# Shaping a nanobody against translation initiation factor IF-3

A surface that mixes hydrophobic side chains, charges and exposed backbone poses an awkward chemical problem: a binder must cover the greasy parts without leaving the polar ones stripped of water and unpaired. The site considered here, on bacterial translation initiation factor IF-3, was such a surface, formed by a helix, a strand and their adjoining loops. All structures and binding outcomes were computed, and no binder was made or tested.

The target sequence was: MNERIRVPQVRLIDENGGQVGVVPTQQALQMAREKGLDLMEVSPNAQPPVCKICDYGKFKYEKKKKEHQARKKQTVIKVKEVQLRPQTDVHDLEYKFRNIRQFLEDGDKAKITIMFRGREITYVDQGFKIMRDLAERVKDIGSIEAPPKLEGKKLIMVLAPGKKPVGPAKHGPIIRTSETGSSGPSIVGSQGSSGENEG

The starting nanobody was: QVKLEESGGGLVQAGGSLRLSCAASGRTDSILQIGWFRQTPGKERELVAAIDFDDGDTHYADSVKGRFTISRDNAKSTVYLQMNSLKPEDTAVYYCAALAEGGAGLYWGPGTQVTVSS

Modelled complex:
Amino acid sequence: MNERIRVPQVRLIDENGGQVGVVPTQQALQMAREKGLDLMEVSPNAQPPVCKICDYGKFKYEKKKKEHQARKKQTVIKVKEVQLRPQTDVHDLEYKFRNIRQFLEDGDKAKITIMFRGREITYVDQGFKIMRDLAERVKDIGSIEAPPKLEGKKLIMVLAPGKKPVGPAKHGPIIRTSETGSSGPSIVGSQGSSGENEG
Amino acid sequence: QVKLEESGGGLVQAGGSLRLSCAASGRTDSILQIGWFRQTPGKERELVAAIDFDDGDTHYADSVKGRFTISRDNAKSTVYLQMNSLKPEDTAVYYCAALAEGGAGLYWGPGTQVTVSS
């Protein structure tokens, strides 16, 4: 592109698709600059290489936008966020359980976050117990996508919807080792996609 | 990936002092907090003191306020519990525990015995 084109001559196509013909590369660069555009190799293996005057930034943006829209249109999975406190009582836990279960039944992911406010070391075991109990209660309709992990003063777990049974895993927490990697980054945040209600 | 080892326990007369050390090794840069817990036979572990590695904030159980001080040596990833004016009721196994980034639970040391004789 532009000054990186090192050949002495190019077959030039103008910004409107018109063929200019074979010109010196420096002349092609000047023509692109005079129009405020870029010189891009479209057939580098041709003899001489074929180059086009175009807005490369716009071309690249439009290509990425088209790829992004195609991916987005193919599958839309919402991530529903649920916040808990380490001291959440049993009644509030059951209510949140029902909400998380509904999210998974609707085909959404659930990002469960427990926020700590000082004295985290006192409450972290309770936080992990809450996460383990939640995952166990929904294992029939979902699976752990990101296991419970501490990220700063938060404990975060992500559940994904699924029909597949959980593998032959132990249902209790594994003795606390730190061999598991990072949490998955890709499902953070809410999206306002339209969805169908099911009563 | 965080390992803890306590030291400094022993036998001391009432009114005396001990200094416990909690030496951390492994991924010590991931540590968010270290706390000291103690346990007597037949009772649950109780938090004694904790220190936050981000802001240095400290917390103490009411039973030890004014007598115990938790501190940190940043250069060595070592946390200390200075125990002054010891009472027979302070007799217990003392454990340090670490809360660490990316952990699946607390990391515990093996514990050190503190015995305060009357």

Residues were numbered sequentially along each chain, without an antibody numbering scheme. In each round, a script made substitutions in the best nanobody so far, called the template.

## CDR3 and CDR1 across the helix and strand

Round 1 changed Glu101 to Tyr, Ala104 to Leu and Leu106 to His. All told, the variant was predicted to bind more weakly. In the template, Glu101 lay against target Glu151 and hydrogen-bonded to the backbone of target Gly152. Ala104 grazed target Phe128, while Leu106 covered Ile121 and Val124 on the target helix. The variant could not be placed reliably, but polar histidine may have suited that hydrophobic pair poorly.

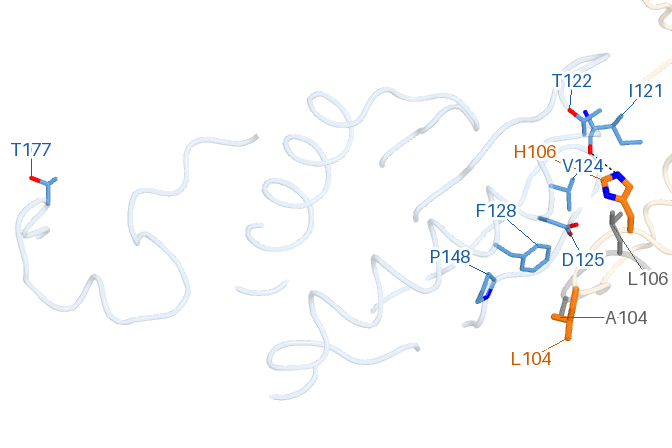
Leu106 to His and Ala104 to Leu near target Ile121, Val124 and Phe128, with old side chains gray, new ones orange and target residues blue. In every panel, a dashed line is a polar contact in that particular model; the text counts only contacts that most of the models share.

When Leu32 to Asn and Gln33 to Ile entered the template in round 2, predicted binding improved. Asn32 kept leucine's contact with target Gly152 and added a hydrogen bond to its backbone. Gln33 had hydrogen-bonded to target Glu120 and the Ile121 backbone, whereas Ile33 nestled against target Gly118, Ile121 and Lys153.

The binder also shifted. Its framework residue Phe37 reached target Thr122, and its Leu47 met target Arg119 and Ile121. Binder Asp52 escaped the like charge of target Glu120, although binder Leu99 lost touch with that glutamate and binder His59 lost its hydrogen bond to target Arg119. Better packing and less repulsion plausibly outweighed those losses. Both substitutions were carried forward.

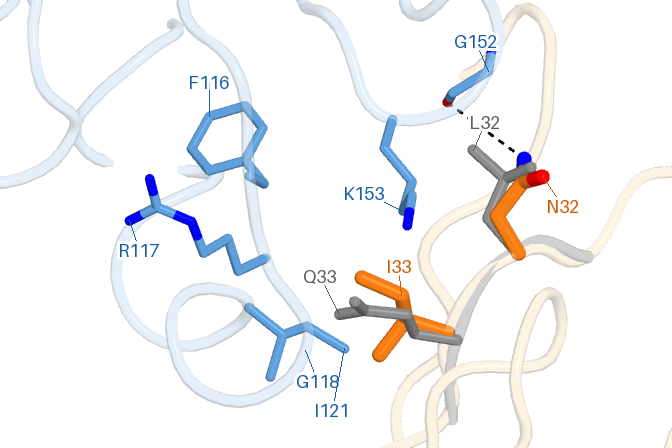
Leu32 to Asn and Gln33 to Ile near target Gly118, Ile121, Gly152 and Lys153, with the old binder overlaid on the new pose.

## The lysine loop and the hydrophobic patch

Round 3 combined Asn32 to Asp, Asp54 to Tyr and Gly105 to Lys, and the takeaway was that predicted binding deteriorated sharply. No dependable pose emerged. Tyrosine could not preserve Asp54's salt bridge to target Lys153, and aspartate lacked the hydrogen-bond donor that Asn32 may have offered target Gly152. Lysine also added bulk and charge where Gly105 had skimmed the target helix.

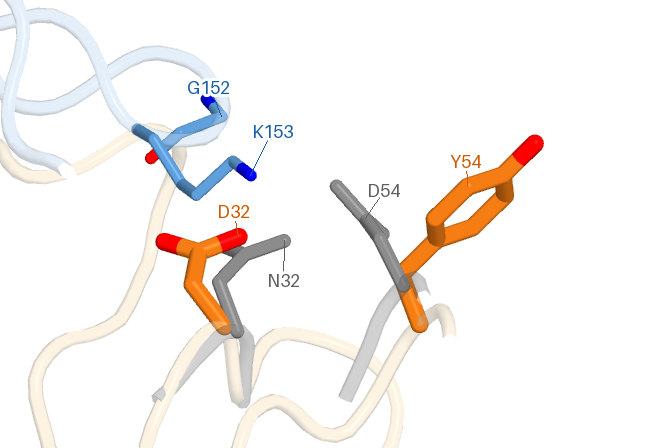
Asn32 to Asp and Asp54 to Tyr, overlaid on the template pose near target Gly152 and Lys153.

In round 4's variant, Glu101 to Tyr with Leu106 to Met, predicted recognition was far poorer than in the template. Both original residues had made direct contacts, Glu101 with target Glu151 and Gly152, and Leu106 with the helix. Methionine preserved hydrophobic character, and without a trustworthy pose the cause stayed unclear.

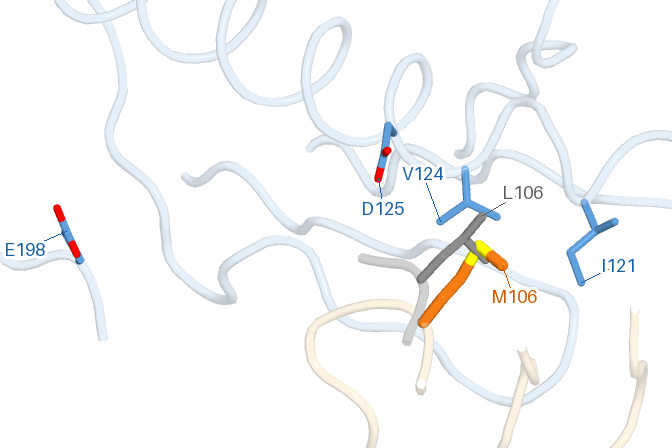
Leu106 to Met beside target Ile121, Val124 and Asp125.

Versus the template, round 5's variant, Leu99 to Arg with Ala104 to Glu, was predicted to be much the weaker binder. Leu99 had sat among target Phe116, Ile121, Val124 and Leu150, and Ala104 near target Phe128. The variant's placement was uncertain, but charges would be expected to fare badly in such nonpolar surroundings.

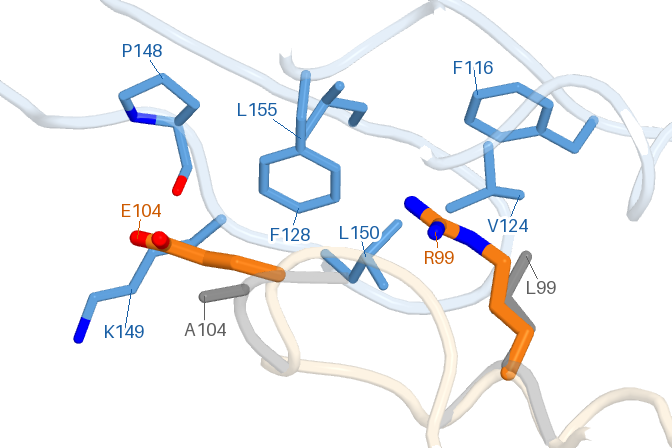
Leu99 to Arg and Ala104 to Glu, overlaid on the template pose near target Phe116, Val124, Phe128 and Leu150.

Round 6 changed Leu99 to Ile and Gly102 to Phe. All told, this variant was computed to bind far more weakly, and it had no settled pose. Gly102 had formed a backbone-to-backbone hydrogen bond with target Leu150, perhaps in a conformation difficult for phenylalanine. Isoleucine's branching near the backbone could also have disturbed the fit in the hydrophobic patch.

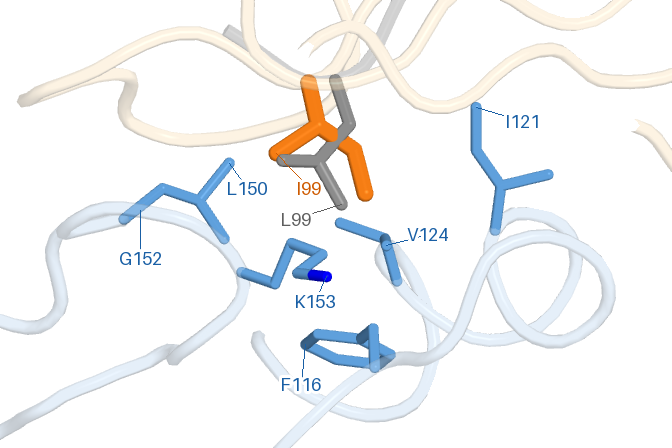
Leu99 to Ile among target Phe116, Ile121, Val124 and Leu150.

## CDR2 and the helix-facing side of CDR3

When round 7 introduced Ala50 to Asn and Leu106 to Arg, modelled binding was greatly weakened. Ala50 had brushed target Gly118, Arg119 and Ile121. No reliable new contacts were available, but both substitutions put polar groups where nonpolar ones had faced target Ile121.

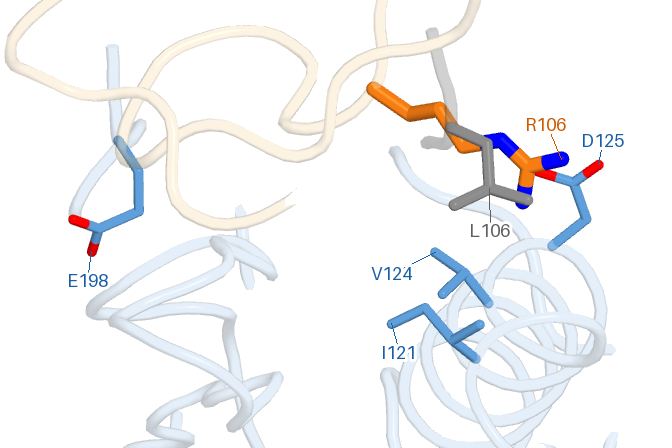
Leu106 to Arg beside target Ile121, Val124 and Asp125.

For round 8, Asp54 to Glu with Gly105 to Phe, the takeaway was that predicted binding deteriorated. The nanobody moved to a different site. Glu54 formed a salt bridge with target Lys64 in place of Asp54's with Lys153, and Phe105 lay against target Tyr56. One possible reading was that a ring did not fit where glycine had sat.

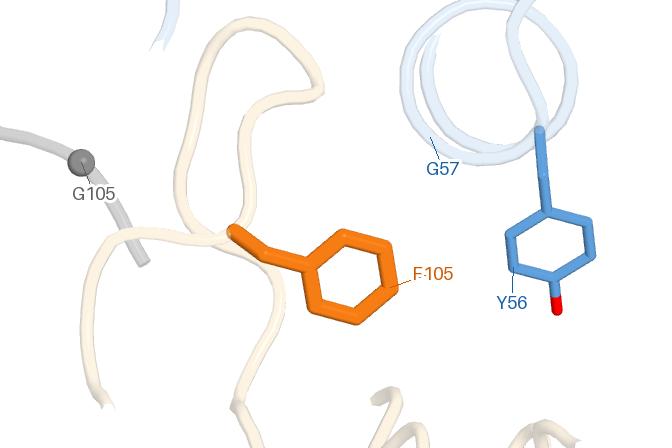
Gly105 to Phe near target Tyr56 and Gly57, with the old binder overlaid on the new pose.

In round 9's variant, Asp52 to Leu with Leu106 to Tyr, computed recognition was far poorer than in the template, and the pose was unresolved. Leucine could not replace Asp52's salt bridge to target Lys153, while tyrosine may have crowded the helix.

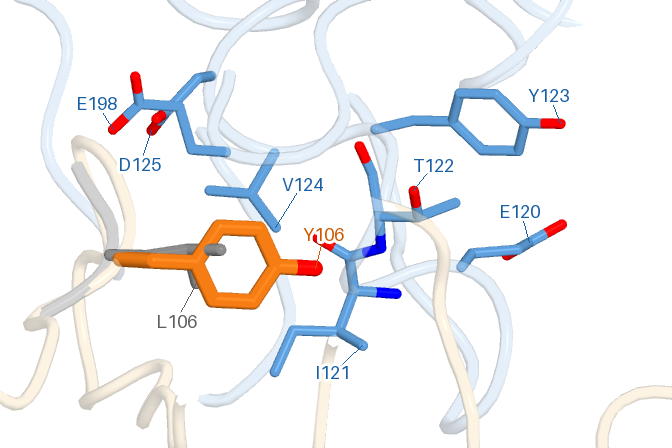
Leu106 to Tyr, overlaid on the template pose near target Ile121, Val124 and Asp125.

Round 10 changed Ala50 to Gln, Gly105 to Tyr and Leu106 to Trp. Versus the template, this was expected to be a far weaker binder. Each substitution enlarged a residue facing the target helix, which suggested crowding, though there was no credible pose to confirm it.

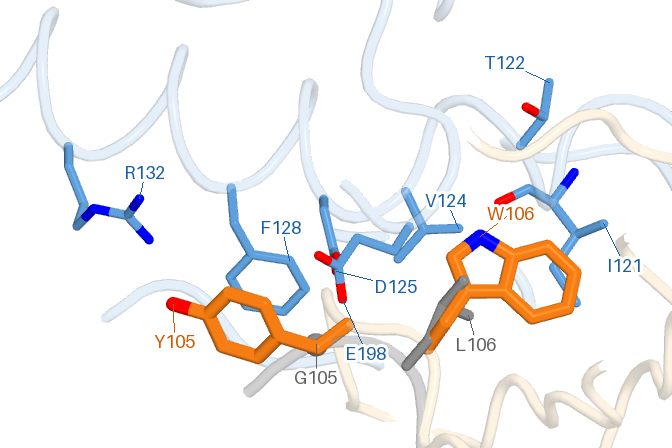
Gly105 to Tyr and Leu106 to Trp, overlaid on the template pose near target Ile121, Val124 and Phe128.

## CDR3 between helix and strand

Round 11 paired Glu101 to Ala with Gly105 to Trp. All told, the variant was predicted to bind far more weakly, and its position was indeterminate. Alanine had no polar side chain to offer target Gly152, and tryptophan probably lacked room where glycine had approached target Val124, Asp125, Phe128 and Leu150.

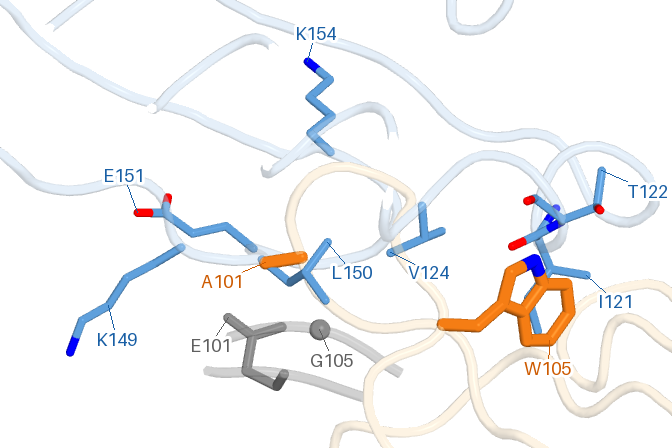
Glu101 to Ala and Gly105 to Trp, overlaid on the template pose near target Val124, Leu150 and Glu151.

When round 12 introduced Leu99 to Ala and Ala104 to Thr, predicted binding was essentially unchanged, so the template stayed. Ala99 gave up leucine's packing, keeping only faint contact with target Ile121 and Leu150. Thr104 still grazed target Phe128 and now also Arg132, Pro148 and Lys149. Elsewhere, binder Gly103 gained a backbone hydrogen bond with target Leu150, while target Asp125 met binder Leu106 and hydrogen-bonded to binder Trp108. These gains may have offset the loss.

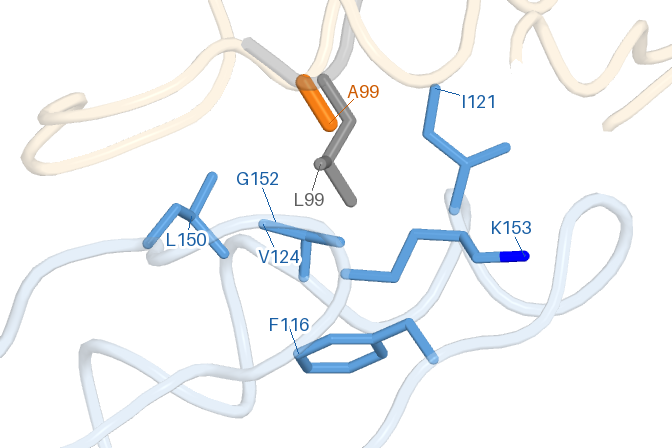
Leu99 to Ala among target Phe116, Ile121, Val124 and Leu150.

The takeaway for round 13, Ala50 to Ser with Leu106 to Gln, was that modelled binding deteriorated greatly. The complex was poorly defined, but as in round 7, polar groups had replaced hydrocarbon near target Ile121, a likely cost.

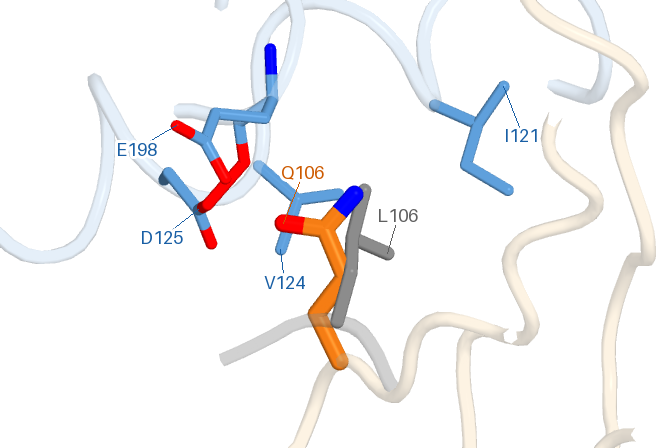
Leu106 to Gln, overlaid on the template pose near target Ile121 and Val124.

In round 14's variant, Leu99 to Met with Ala104 to Thr, predicted recognition improved over the template. Met99 kept leucine's contacts with target Phe116, Ile121, Val124 and Leu150, and also reached Lys153. Thr104 lightly touched target Phe128 and Pro148. Binder Gly103 again bonded to the backbone of target Leu150, and binder Leu106 met target Asp125. Only position 99 differed from round 12, so with Thr104 present, methionine was favored over alanine, presumably because its long, flexible chain filled the patch. Both substitutions joined the template.

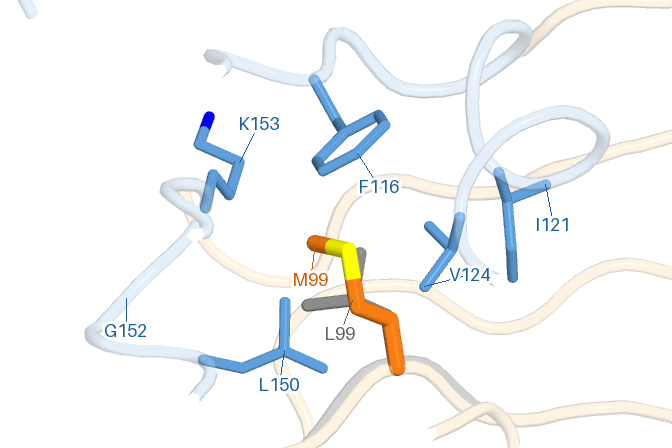
Leu99 to Met among target Phe116, Val124, Leu150 and Lys153.

## The strand edge

Round 15 changed His59 to Trp, Gly102 to Tyr and Gly103 to Val. Versus the template, this was predicted to be much the weaker binder, with no reliable placement. His59 had rested against target Arg119, and both glycines had hydrogen-bonded to the backbone of target Leu150. Larger residues may have distorted that pairing.

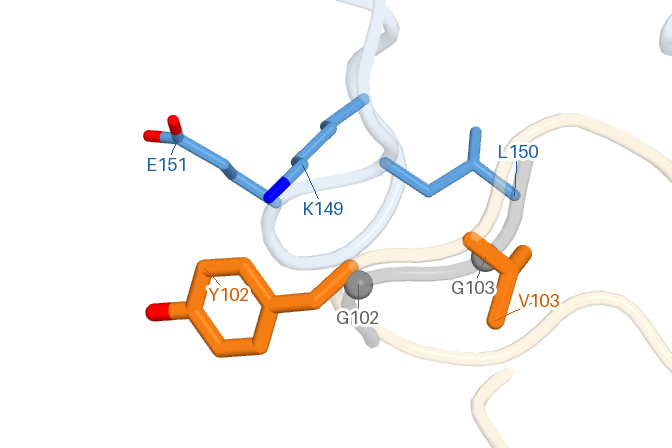
Gly102 to Tyr and Gly103 to Val, overlaid on the template pose near target Lys149, Leu150 and Glu151.

Round 16 changed Ile34 to Val, Phe53 to Leu and Glu101 to Thr. All told, the variant was predicted to bind more strongly, and all three were kept. Thr101 preserved glutamate's contact with target Glu151 and its hydrogen bond to the Gly152 backbone. Position 34 still only grazed target Ile121, and position 53 made no steady contact before or after. Binder Met99 lost contact with target Ile121, as did binder Leu106 with target Asp125, so the contacts did not explain the gain. Removing a negative charge beside target Glu151 may have helped.

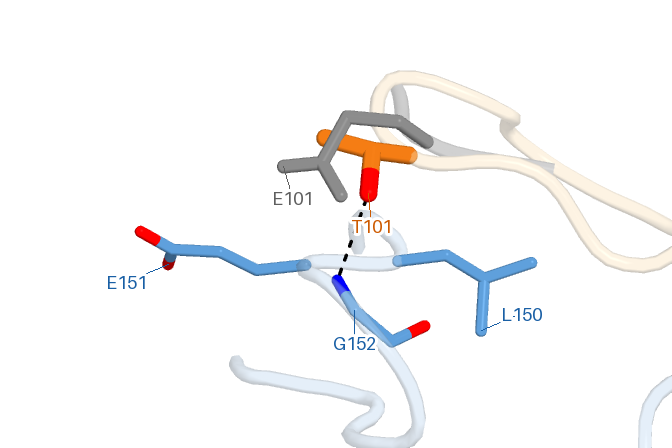
Glu101 to Thr beside target Leu150, Glu151 and Gly152.

## The whole interface

The best design came from round 16 and carried Asn32, Ile33, Val34, Leu53, Met99, Thr101 and Thr104. It was predicted to bind far better than the starting nanobody, with moderate confidence in the modelled interface.

Its sequence was: QVKLEESGGGLVQAGGSLRLSCAASGRTDSINIVGWFRQTPGKERELVAAIDLDDGDTHYADSVKGRFTISRDNAKSTVYLQMNSLKPEDTAVYYCAAMATGGTGLYWGPGTQVTVSS

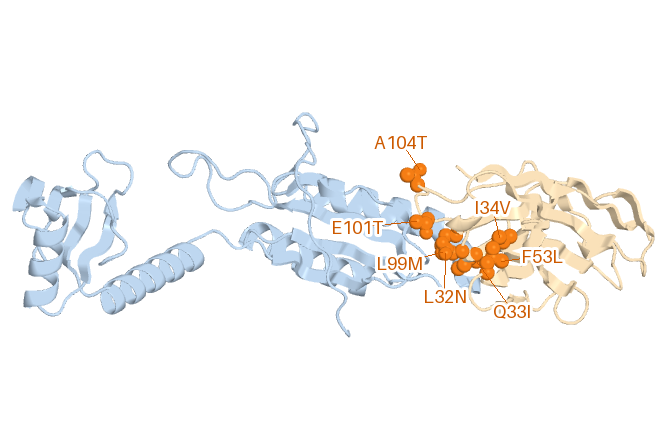
The final complex, with the target pale blue, the binder pale orange and side chains that differ from the start as orange spheres.

The predictions favored hydrophobic cover for the target helix and neighboring patch, supplied by binder Ile33, Phe37, Leu47, Met99 and Leu106. Along the strand, they favored binder glycines 102 and 103 pairing with target Leu150, and neutral polar residues at binder positions 32 and 101 near target Gly152. Binder Asp52 and Asp54 supplied the countercharge for target Lys153.

The predictions disfavored variants that enlarged binder glycine 102, 103 or 105, replaced Leu106 or either of those aspartates, made position 50 polar, or put charges at 99 and 104. Because these substitutions always came with others, each was a reason for caution rather than an isolated cause.